Nanobody mutations against a bacterial Trm112 family protein

The target is a Trm112 family protein from Bacteria, possibly a single domain of it: MSGLNPELLEILVCPDTRRSLKLADASLVERVNQFIRSGKVTNRGGQKVTEPVDGGLTPEGSGPQLFYPIREEIPVLLVEEGISLESLKD

The starting binder is a nanobody, numbered sequentially along its chain: QVQLVESGGGLVQAGGSLRLSCTASGYTSNILIYAWYRQAPGKERELVAAINEYGRTIYADSVKGRFTISRDNTKNTVSLQMDSLKPEDTAVYYCNAVDLSTRERRLLEFWGQGTQVTVSS

Folding the sequences together gives this model.
Amino acid sequence: MSGLNPELLEILVCPDTRRSLKLADASLVERVNQFIRSGKVTNRGGQKVTEPVDGGLTPEGSGPQLFYPIREEIPVLLVEEGISLESLKD
Amino acid sequence: QVQLVESGGGLVQAGGSLRLSCTASGYTSNILIYAWYRQAPGKERELVAAINEYGRTIYADSVKGRFTISRDNTKNTVSLQMDSLKPEDTAVYYCNAVDLSTRERRLLEFWGQGTQVTVSS
């Protein structure tokens, strides 16, 4: 099982805002997965997210709080696949 | 499908220069990152330099200030200018491309065949 070289993460950018990306920490991934399991996540493309993620990438710095899924160690870097973290509310 | 072909390797004296070139063919509209890796005998392959679609770069510490990566999106070419070469730069150099596949909805990696660089003392 292979994934993208972690060193290359330094130059991946958010497809929407062009901000640098970082790996989401474990607590954020678990929070997102809790909402996914509760059926409460719709991505920016309007699709319901039904499968838990293995990780995610989030833009650094100021701006919209977005989360791009990683599944099977492969990032999904499409604007429509992004999840607005501000839309995740109890 | 992306295919990568490297050129420009060879034998050079320490202190000399080489320019590696890699041309991507096939469906290349989604190449997010080009990179150069190298592998010396008995060592693991290591990242040398990478460049994203907007020109942001990273370099291995061992080559900073001596190597320059660049890309030409109209020709689908990535290059590595290698100056002030040292014997420890001797390795097979590989071109790598990271493509965003909308059909497979994921990033894909493609690799060239490698080109030998030998730096004599």

All structures here are computed, and every outcome is a prediction from the modelled interface rather than a measurement.

Q: What does Arg56→Ser in the binder's CDR2 do?

A: The mutant ranks about level with the starting design. Arg56 lies against target Ile11 and hydrogen-bonds to Ser20 and the backbone of Glu10, whereas serine only grazes Ile11. Those exposed bonds seem to be worth little, perhaps because water serves equally well. The starting design remains the current lead.

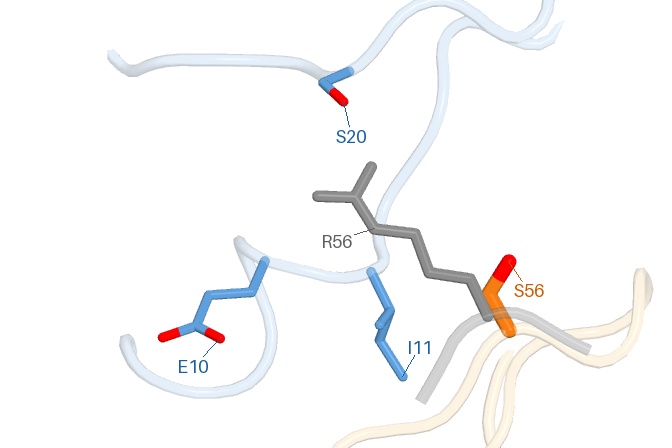
Arg56→Ser near target Glu10, Ile11 and Ser20, with the old side chain gray, the new one orange and target residues blue. Each close-up shows one of several predicted models, with close polar atoms joined by dashes; the text counts only contacts that most of the models share.

Q: How does Tyr54→Asn + Thr102→Asp, in CDR2 and CDR3, fare?

A: Predicted binding is essentially unchanged, and neither mutation is kept. Tyr54 rests on target Val13 and Arg18 and hydrogen-bonds to the latter; asparagine bonds to the Arg18 backbone instead. Asp102 loses threonine's faint touch on target Leu78. Among other shifts, binder Glu53 gains a salt bridge to Arg18, so gains and losses may cancel.

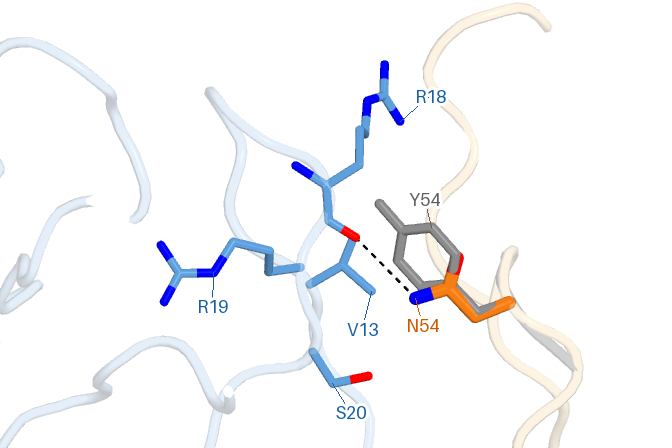
Tyr54→Asn near target Val13, Arg18, Arg19 and Ser20, with the old binder superimposed on the new pose.

Q: What happens with Asn52→Phe in CDR2?

A: The mutant is a far poorer predicted binder and is dropped. Asn52 sits against target Ile11 and hydrogen-bonds to its backbone. With phenylalanine, no reliable complex emerges. The ring cannot make that bond and is probably too large for the space.

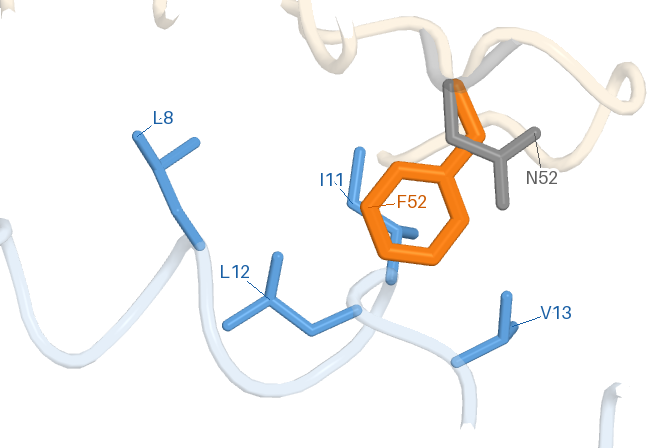
Asn52→Phe superimposed on the earlier design's pose, near target Leu8, Ile11, Leu12 and Val13.

Q: And Asn52→Lys + Asn96→Met, in CDR2 and CDR3?

A: This pair ranks far lower and is discarded. The binder cannot be placed with confidence once it loses both Asn52, with its bond to target Ile11, and Asn96, which brushes target Leu8. Replacing Asn52 is the likelier cause given the phenylalanine result, though Met96 may contribute.

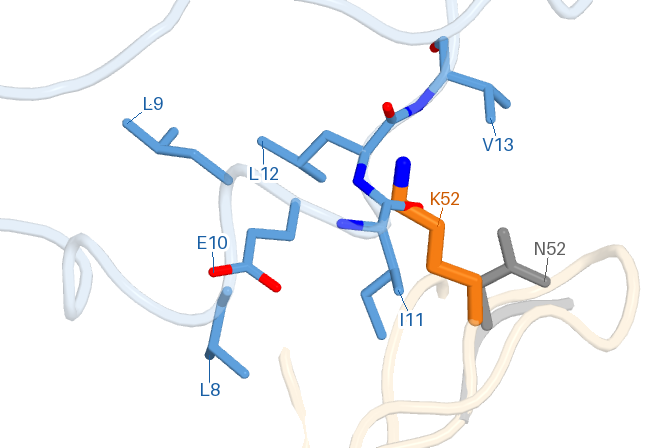
Asn52→Lys superimposed on the earlier design's pose, beside target residues Leu8 through Val13.

Q: What is the effect of Ala50→Trp + Arg105→Ile, in CDR2 and CDR3?

A: Predicted affinity falls steeply, so the current lead stands. Ala50 lightly touches Leu8 and Ile11 on a target helix, and Arg105 forms a salt bridge with target Glu81. The mutant's pose is too uncertain to read. Crowding by tryptophan and loss of the charge pair are both plausible causes.

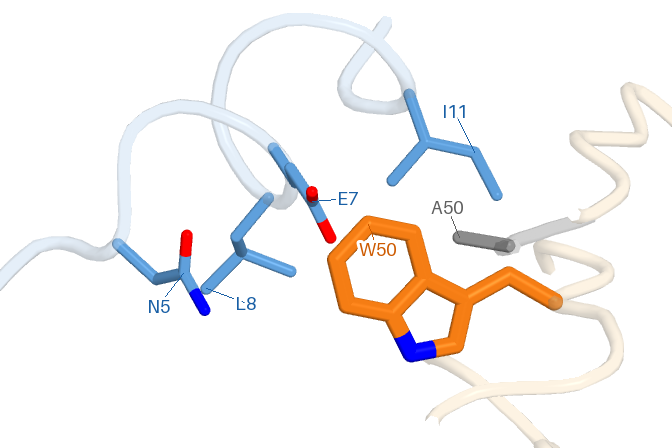
Ala50→Trp with target Asn5, Glu7, Leu8 and Ile11.

Q: How does Arg56→Ser + Thr102→Arg compare with the current lead?

A: It is a better predicted binder and becomes the current lead, with both mutations carried forward. Ser56 again gives up arginine's hydrogen bonds. Where Thr102 only skims target Leu78, arginine lies along it and forms a salt bridge with Glu80; binder Arg105 also settles against Leu78. Since Arg56→Ser alone is neutral, the gain probably comes from Arg102, whose long stem and charged tip suit a leucine near an acid.

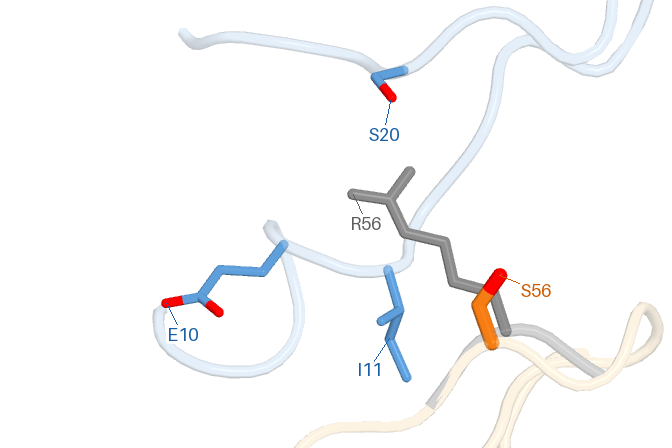
Arg56→Ser with target Glu10, Ile11 and Ser20.

Q: What follows from Ser56→Met + Arg105→Trp?

A: The mutant underperforms badly in silico and is set aside. Met56 makes only glancing contact with target Glu10, Ile11 and Val13. Trp105 leans on target Val76 and Glu81, but loses arginine's salt bridge to Glu81 and its contact with Leu78. The missing charge is a reasonable suspect, although the two mutations are not separated.

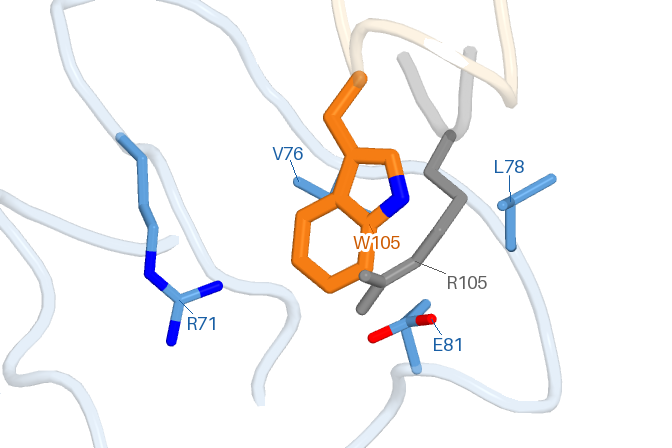
Arg105→Trp with target Arg71, Val76, Leu78 and Glu81.

Q: What does Leu100→Asn in CDR3 do?

A: Predicted binding is stronger, and Asn100 joins the current lead. Leucine nestles against Leu77 and Leu78 in a target loop. Asparagine stays against Leu77 and adds a hydrogen bond to its backbone. Even a hydrophobic stretch has polar backbone groups, and satisfying one appears to be worth more here than leucine's extra packing.

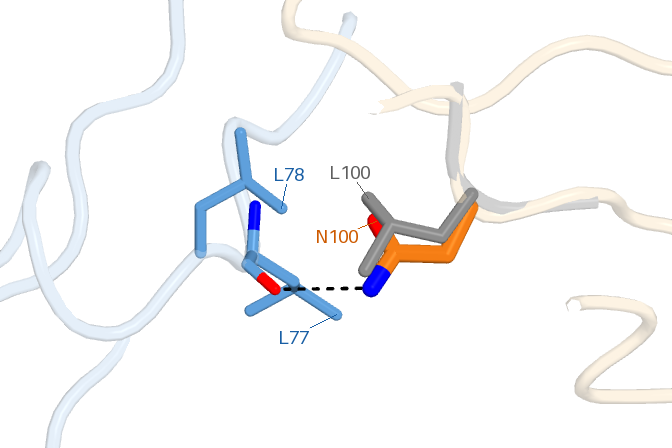
Leu100→Asn with target Leu77 and Leu78.

Q: How does Ile33→Val + Arg106→Tyr, in CDR1 and CDR3, turn out?

A: It ranks far below the current lead and is not kept. Ile33 spans target Leu8, Ile11 and Leu12, while the shorter valine reaches only Ile11. Tyr106 touches target Ile74 as arginine does, but neighbouring Leu107 loses its backbone hydrogen bond to target Pro75. Either thinner hydrophobic packing or a disturbed CDR3 could be responsible.

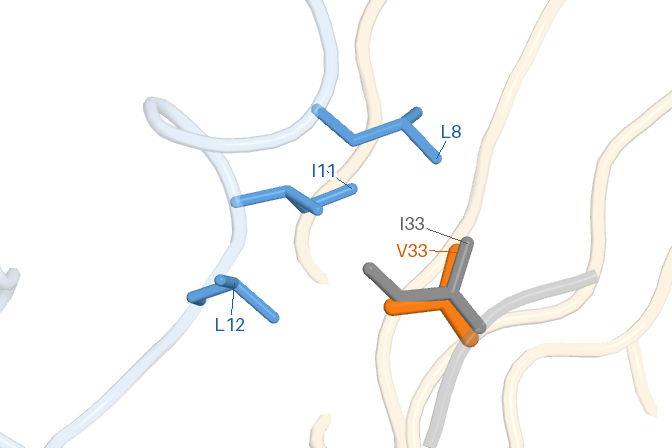
Ile33→Val with target Leu8, Ile11 and Leu12.

Q: What about Glu109→Gln in CDR3?

A: Predicted affinity holds about steady, and Glu109 stays. Glutamate only brushes Gly3 and Leu4 near the target's N-terminus. Glutamine hydrogen-bonds to the Gly3 backbone, while binder Tyr54 loses its bond to target Arg18. The exchange may simply break even.

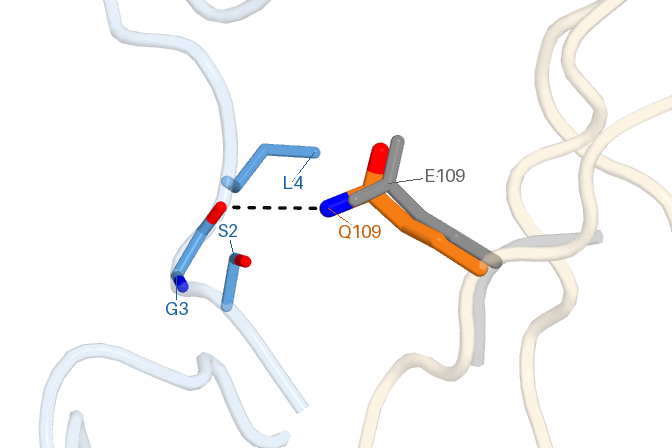
Glu109→Gln with target Ser2, Gly3 and Leu4.

Q: How does Ser101→Tyr in CDR3 affect the design?

A: The mutant is a poorer predicted binder and is dropped. Serine grazes target Leu78, but tyrosine finds no lasting partner. Binder Arg105 ends up near the like-charged target Arg71, and the bond from Tyr54 to target Arg18 disappears. The ring may shift the loop while adding nothing of its own.

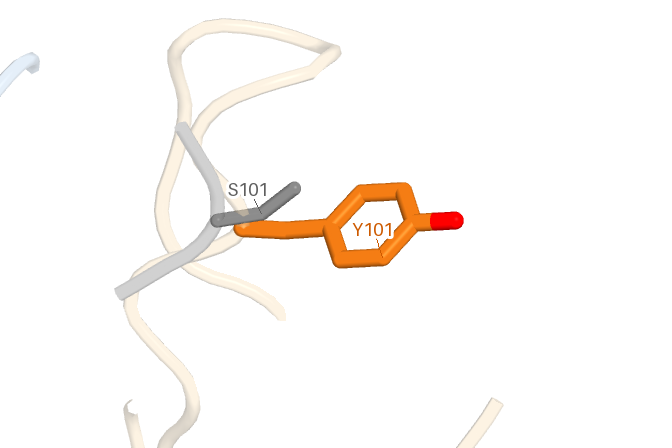
Ser101→Tyr, with no target residue near enough to draw.

Q: What comes of Arg102→Asn + Leu107→Pro, both in CDR3?

A: Predicted binding is much weaker, leaving the current lead in place. Asn102 still meets target Leu78 but lacks the salt bridge to Glu80. Leu107 lies against target Pro75 and Leu77 and forms a backbone-to-backbone hydrogen bond with Pro75. Proline, which has no backbone NH to donate, loses all this and contacts Ile74 instead. Either loss could account for the fall.

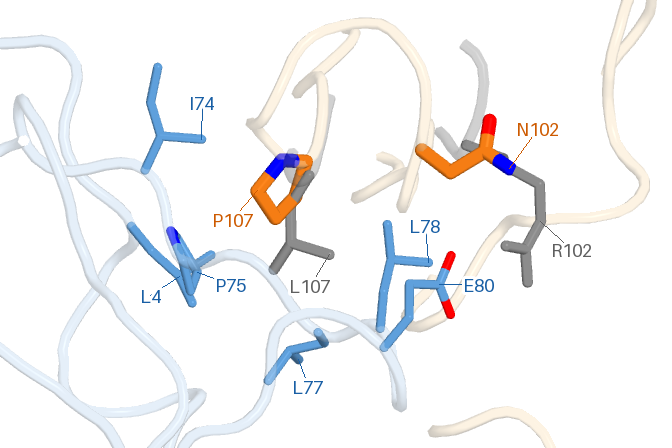
Leu107→Pro and Arg102→Asn with target Leu4, Ile74, Pro75, Leu77, Leu78 and Glu80.

Q: How does Tyr54→Val fare?

A: It ranks lower, so Tyr54 is retained. Valine makes no consistent contact, giving up tyrosine's hold on target Val13 and Arg18. Asparagine, tolerated here in a double mutant, still bonds to Arg18, which suggests that this position benefits from some way of engaging that residue.

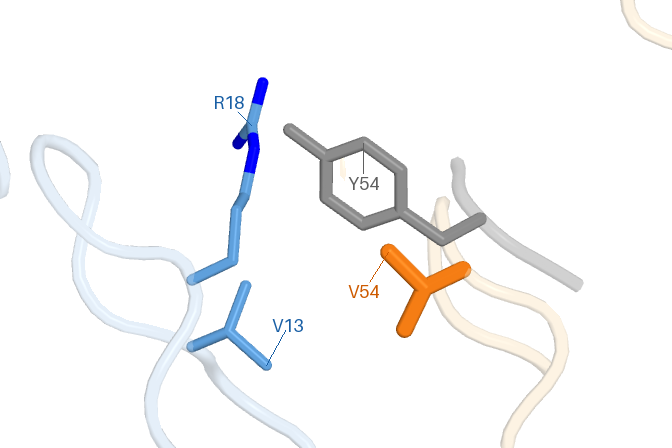
Tyr54→Val with target Val13 and Arg18.

Q: What does Ala50→Arg do?

A: Predicted affinity drops sharply, and alanine stays. Arginine presses against target Glu7 and Ile11 and forms a salt bridge with Glu7. However, binder Ile33 loses target Leu8, and the framework residues Tyr37 and Leu47 lose their hydrogen bond to Asn5 and contact with Glu7, respectively. The long side chain seems to wedge the surfaces apart.

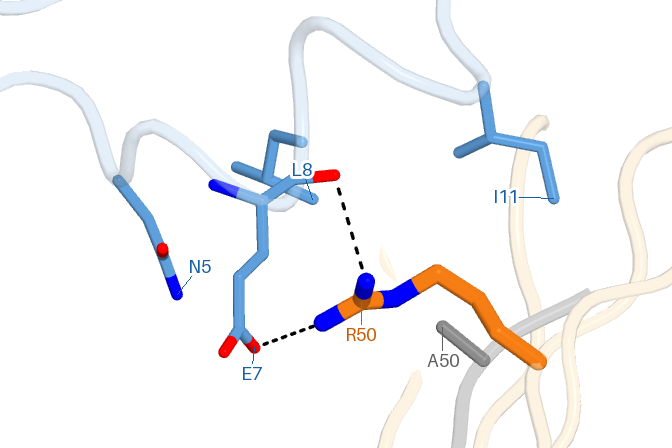
Ala50→Arg with target Asn5, Glu7, Leu8 and Ile11.

Q: What is the result of Ile51→Arg + Arg106→Glu, in CDR2 and CDR3?

A: The pair underperforms in silico and is not adopted. Position 51 still only skims target Ile11, and position 106 still rests on target Ile74, so the contacts do not explain the decline.

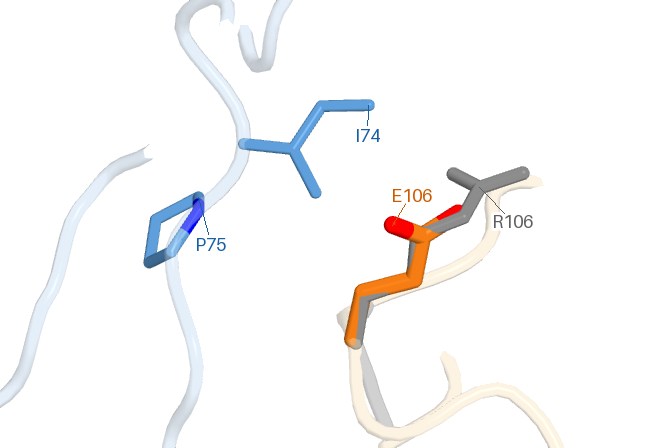
Arg106→Glu with target Ile74 and Pro75.

Q: How does Arg106→Lys compare?

A: It ranks on a par with the current lead, which keeps Arg106. Lysine lies against target Ile74 just as arginine does. Both are long, flexible and positively charged, which probably makes them interchangeable here.

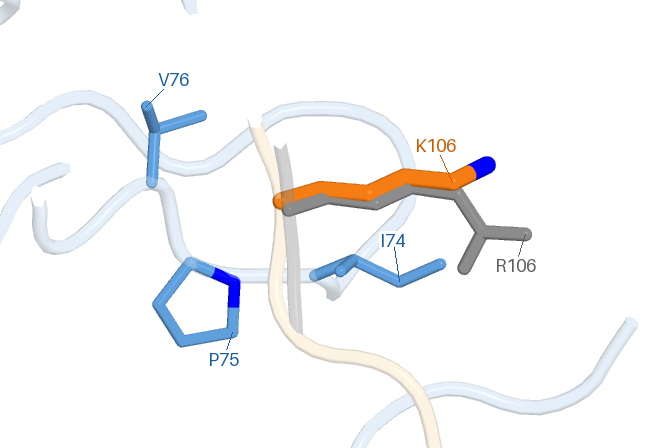
Arg106→Lys with target Ile74, Pro75 and Val76.

Q: And Arg106→Trp?

A: This mutant is a much poorer predicted binder and is discarded. Tryptophan also contacts target Ile74, so the contacts give no explanation. Together with lysine and the double mutants carrying tyrosine or glutamate, it hints that position 106 prefers a flexible, positive side chain.

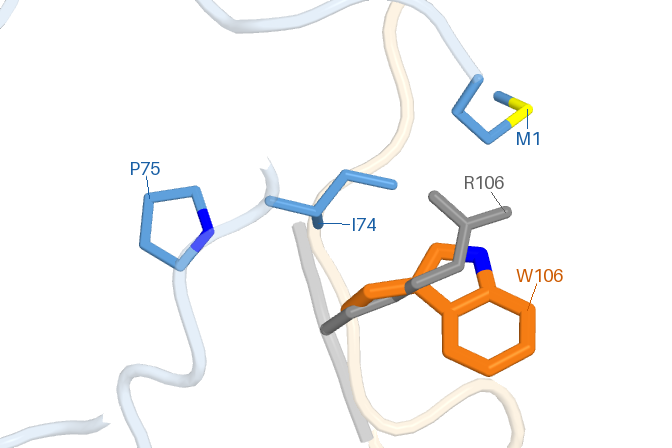
Arg106→Trp with target Met1, Ile74 and Pro75.

Q: What happens with Ala50→Tyr?

A: Predicted binding is far weaker, and the current lead is unchanged. Tyrosine covers target Glu7, Leu8 and Ile11, but binder Leu47 and Ile58 both lose Leu8, and Tyr54 loses its bond to target Arg18. Every large residue tried at position 50 accompanies a steep fall, suggesting that there is little room beside the helix.

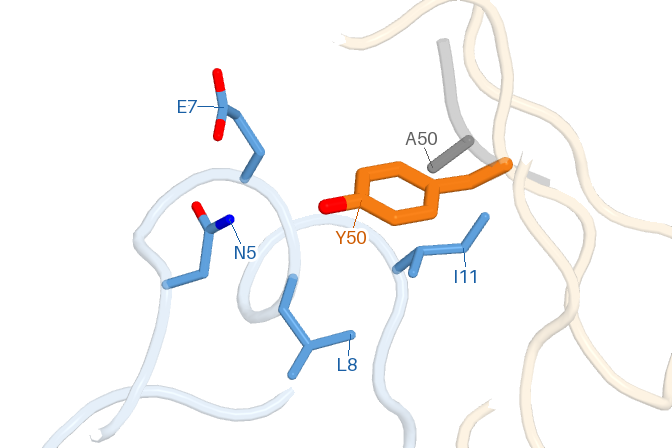
Ala50→Tyr with target Asn5, Glu7, Leu8 and Ile11.

Q: What does Leu108→Val in CDR3 do?

A: The mutant outperforms the current lead in silico and takes its place. Neither leucine nor valine keeps contact with the target. Nearby, binder Asn100 gains contact with target Leu78 while Arg105 loses it. Valine may subtly reshape CDR3, but the contacts do not establish a cause.

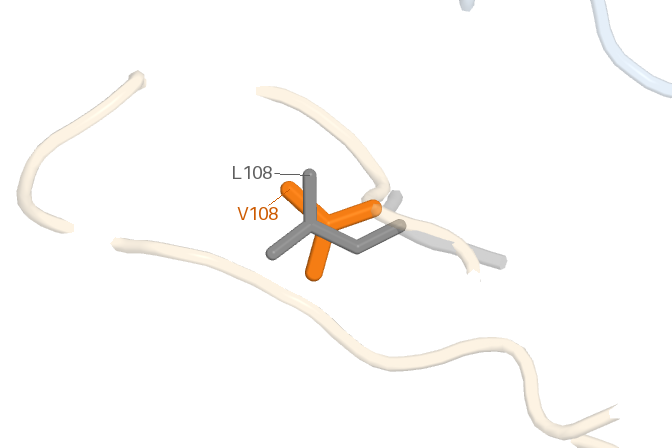
Leu108→Val, with no target residue within drawing range.

The best design overall carries Arg56→Ser + Leu100→Asn + Thr102→Arg + Leu108→Val. It ranks far higher than the starting design, and its interface is predicted with confidence: QVQLVESGGGLVQAGGSLRLSCTASGYTSNILIYAWYRQAPGKERELVAAINEYGSTIYADSVKGRFTISRDNTKNTVSLQMDSLKPEDTAVYYCNAVDNSRRERRLVEFWGQGTQVTVSS

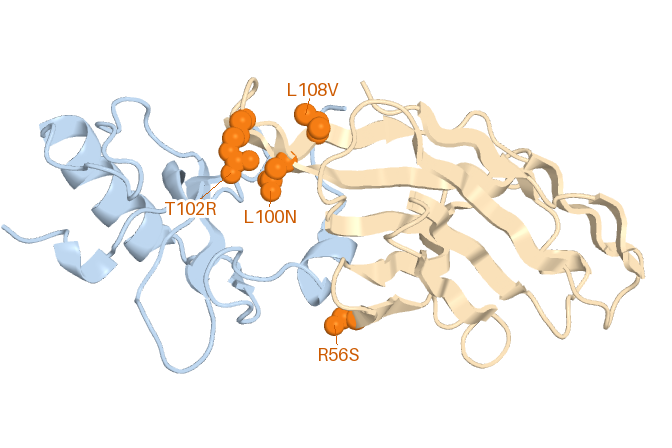
The whole final complex, with the target pale blue, the binder pale orange and side chains that differ from the start as orange spheres.

On the target's N-terminal side, the predictions favor close hydrophobic packing around Leu8, Ile11 and Leu12, supplied by binder Ile33, Leu47 and Ile58. They favor a small alanine at binder position 50, an asparagine at 52 to bond to the target's Ile11 backbone, and a residue at 54 that engages target Arg18. Binder Tyr37 adds a hydrogen bond to target Asn5 and Val98 covers target Leu4, while positions 56 and 109 tolerate some change.

Along the target's stretch from Ile74 to Glu81, they favor backbone hydrogen bonds from binder Asn100 to Leu77 and from Leu107 to Pro75, with arginines at 102 and 105 pairing with Glu80 and Glu81. Arginine or lysine suits binder position 106 beside target Ile74, and valine is preferred to leucine at 108. The predictions argue against bulk at 50, large replacements for Asn52, valine at 54 and aromatic rings at 101 or 106. Less certainly, since the evidence comes from paired mutations, they also discourage shortening Ile33, putting proline at 107 or removing either salt bridge.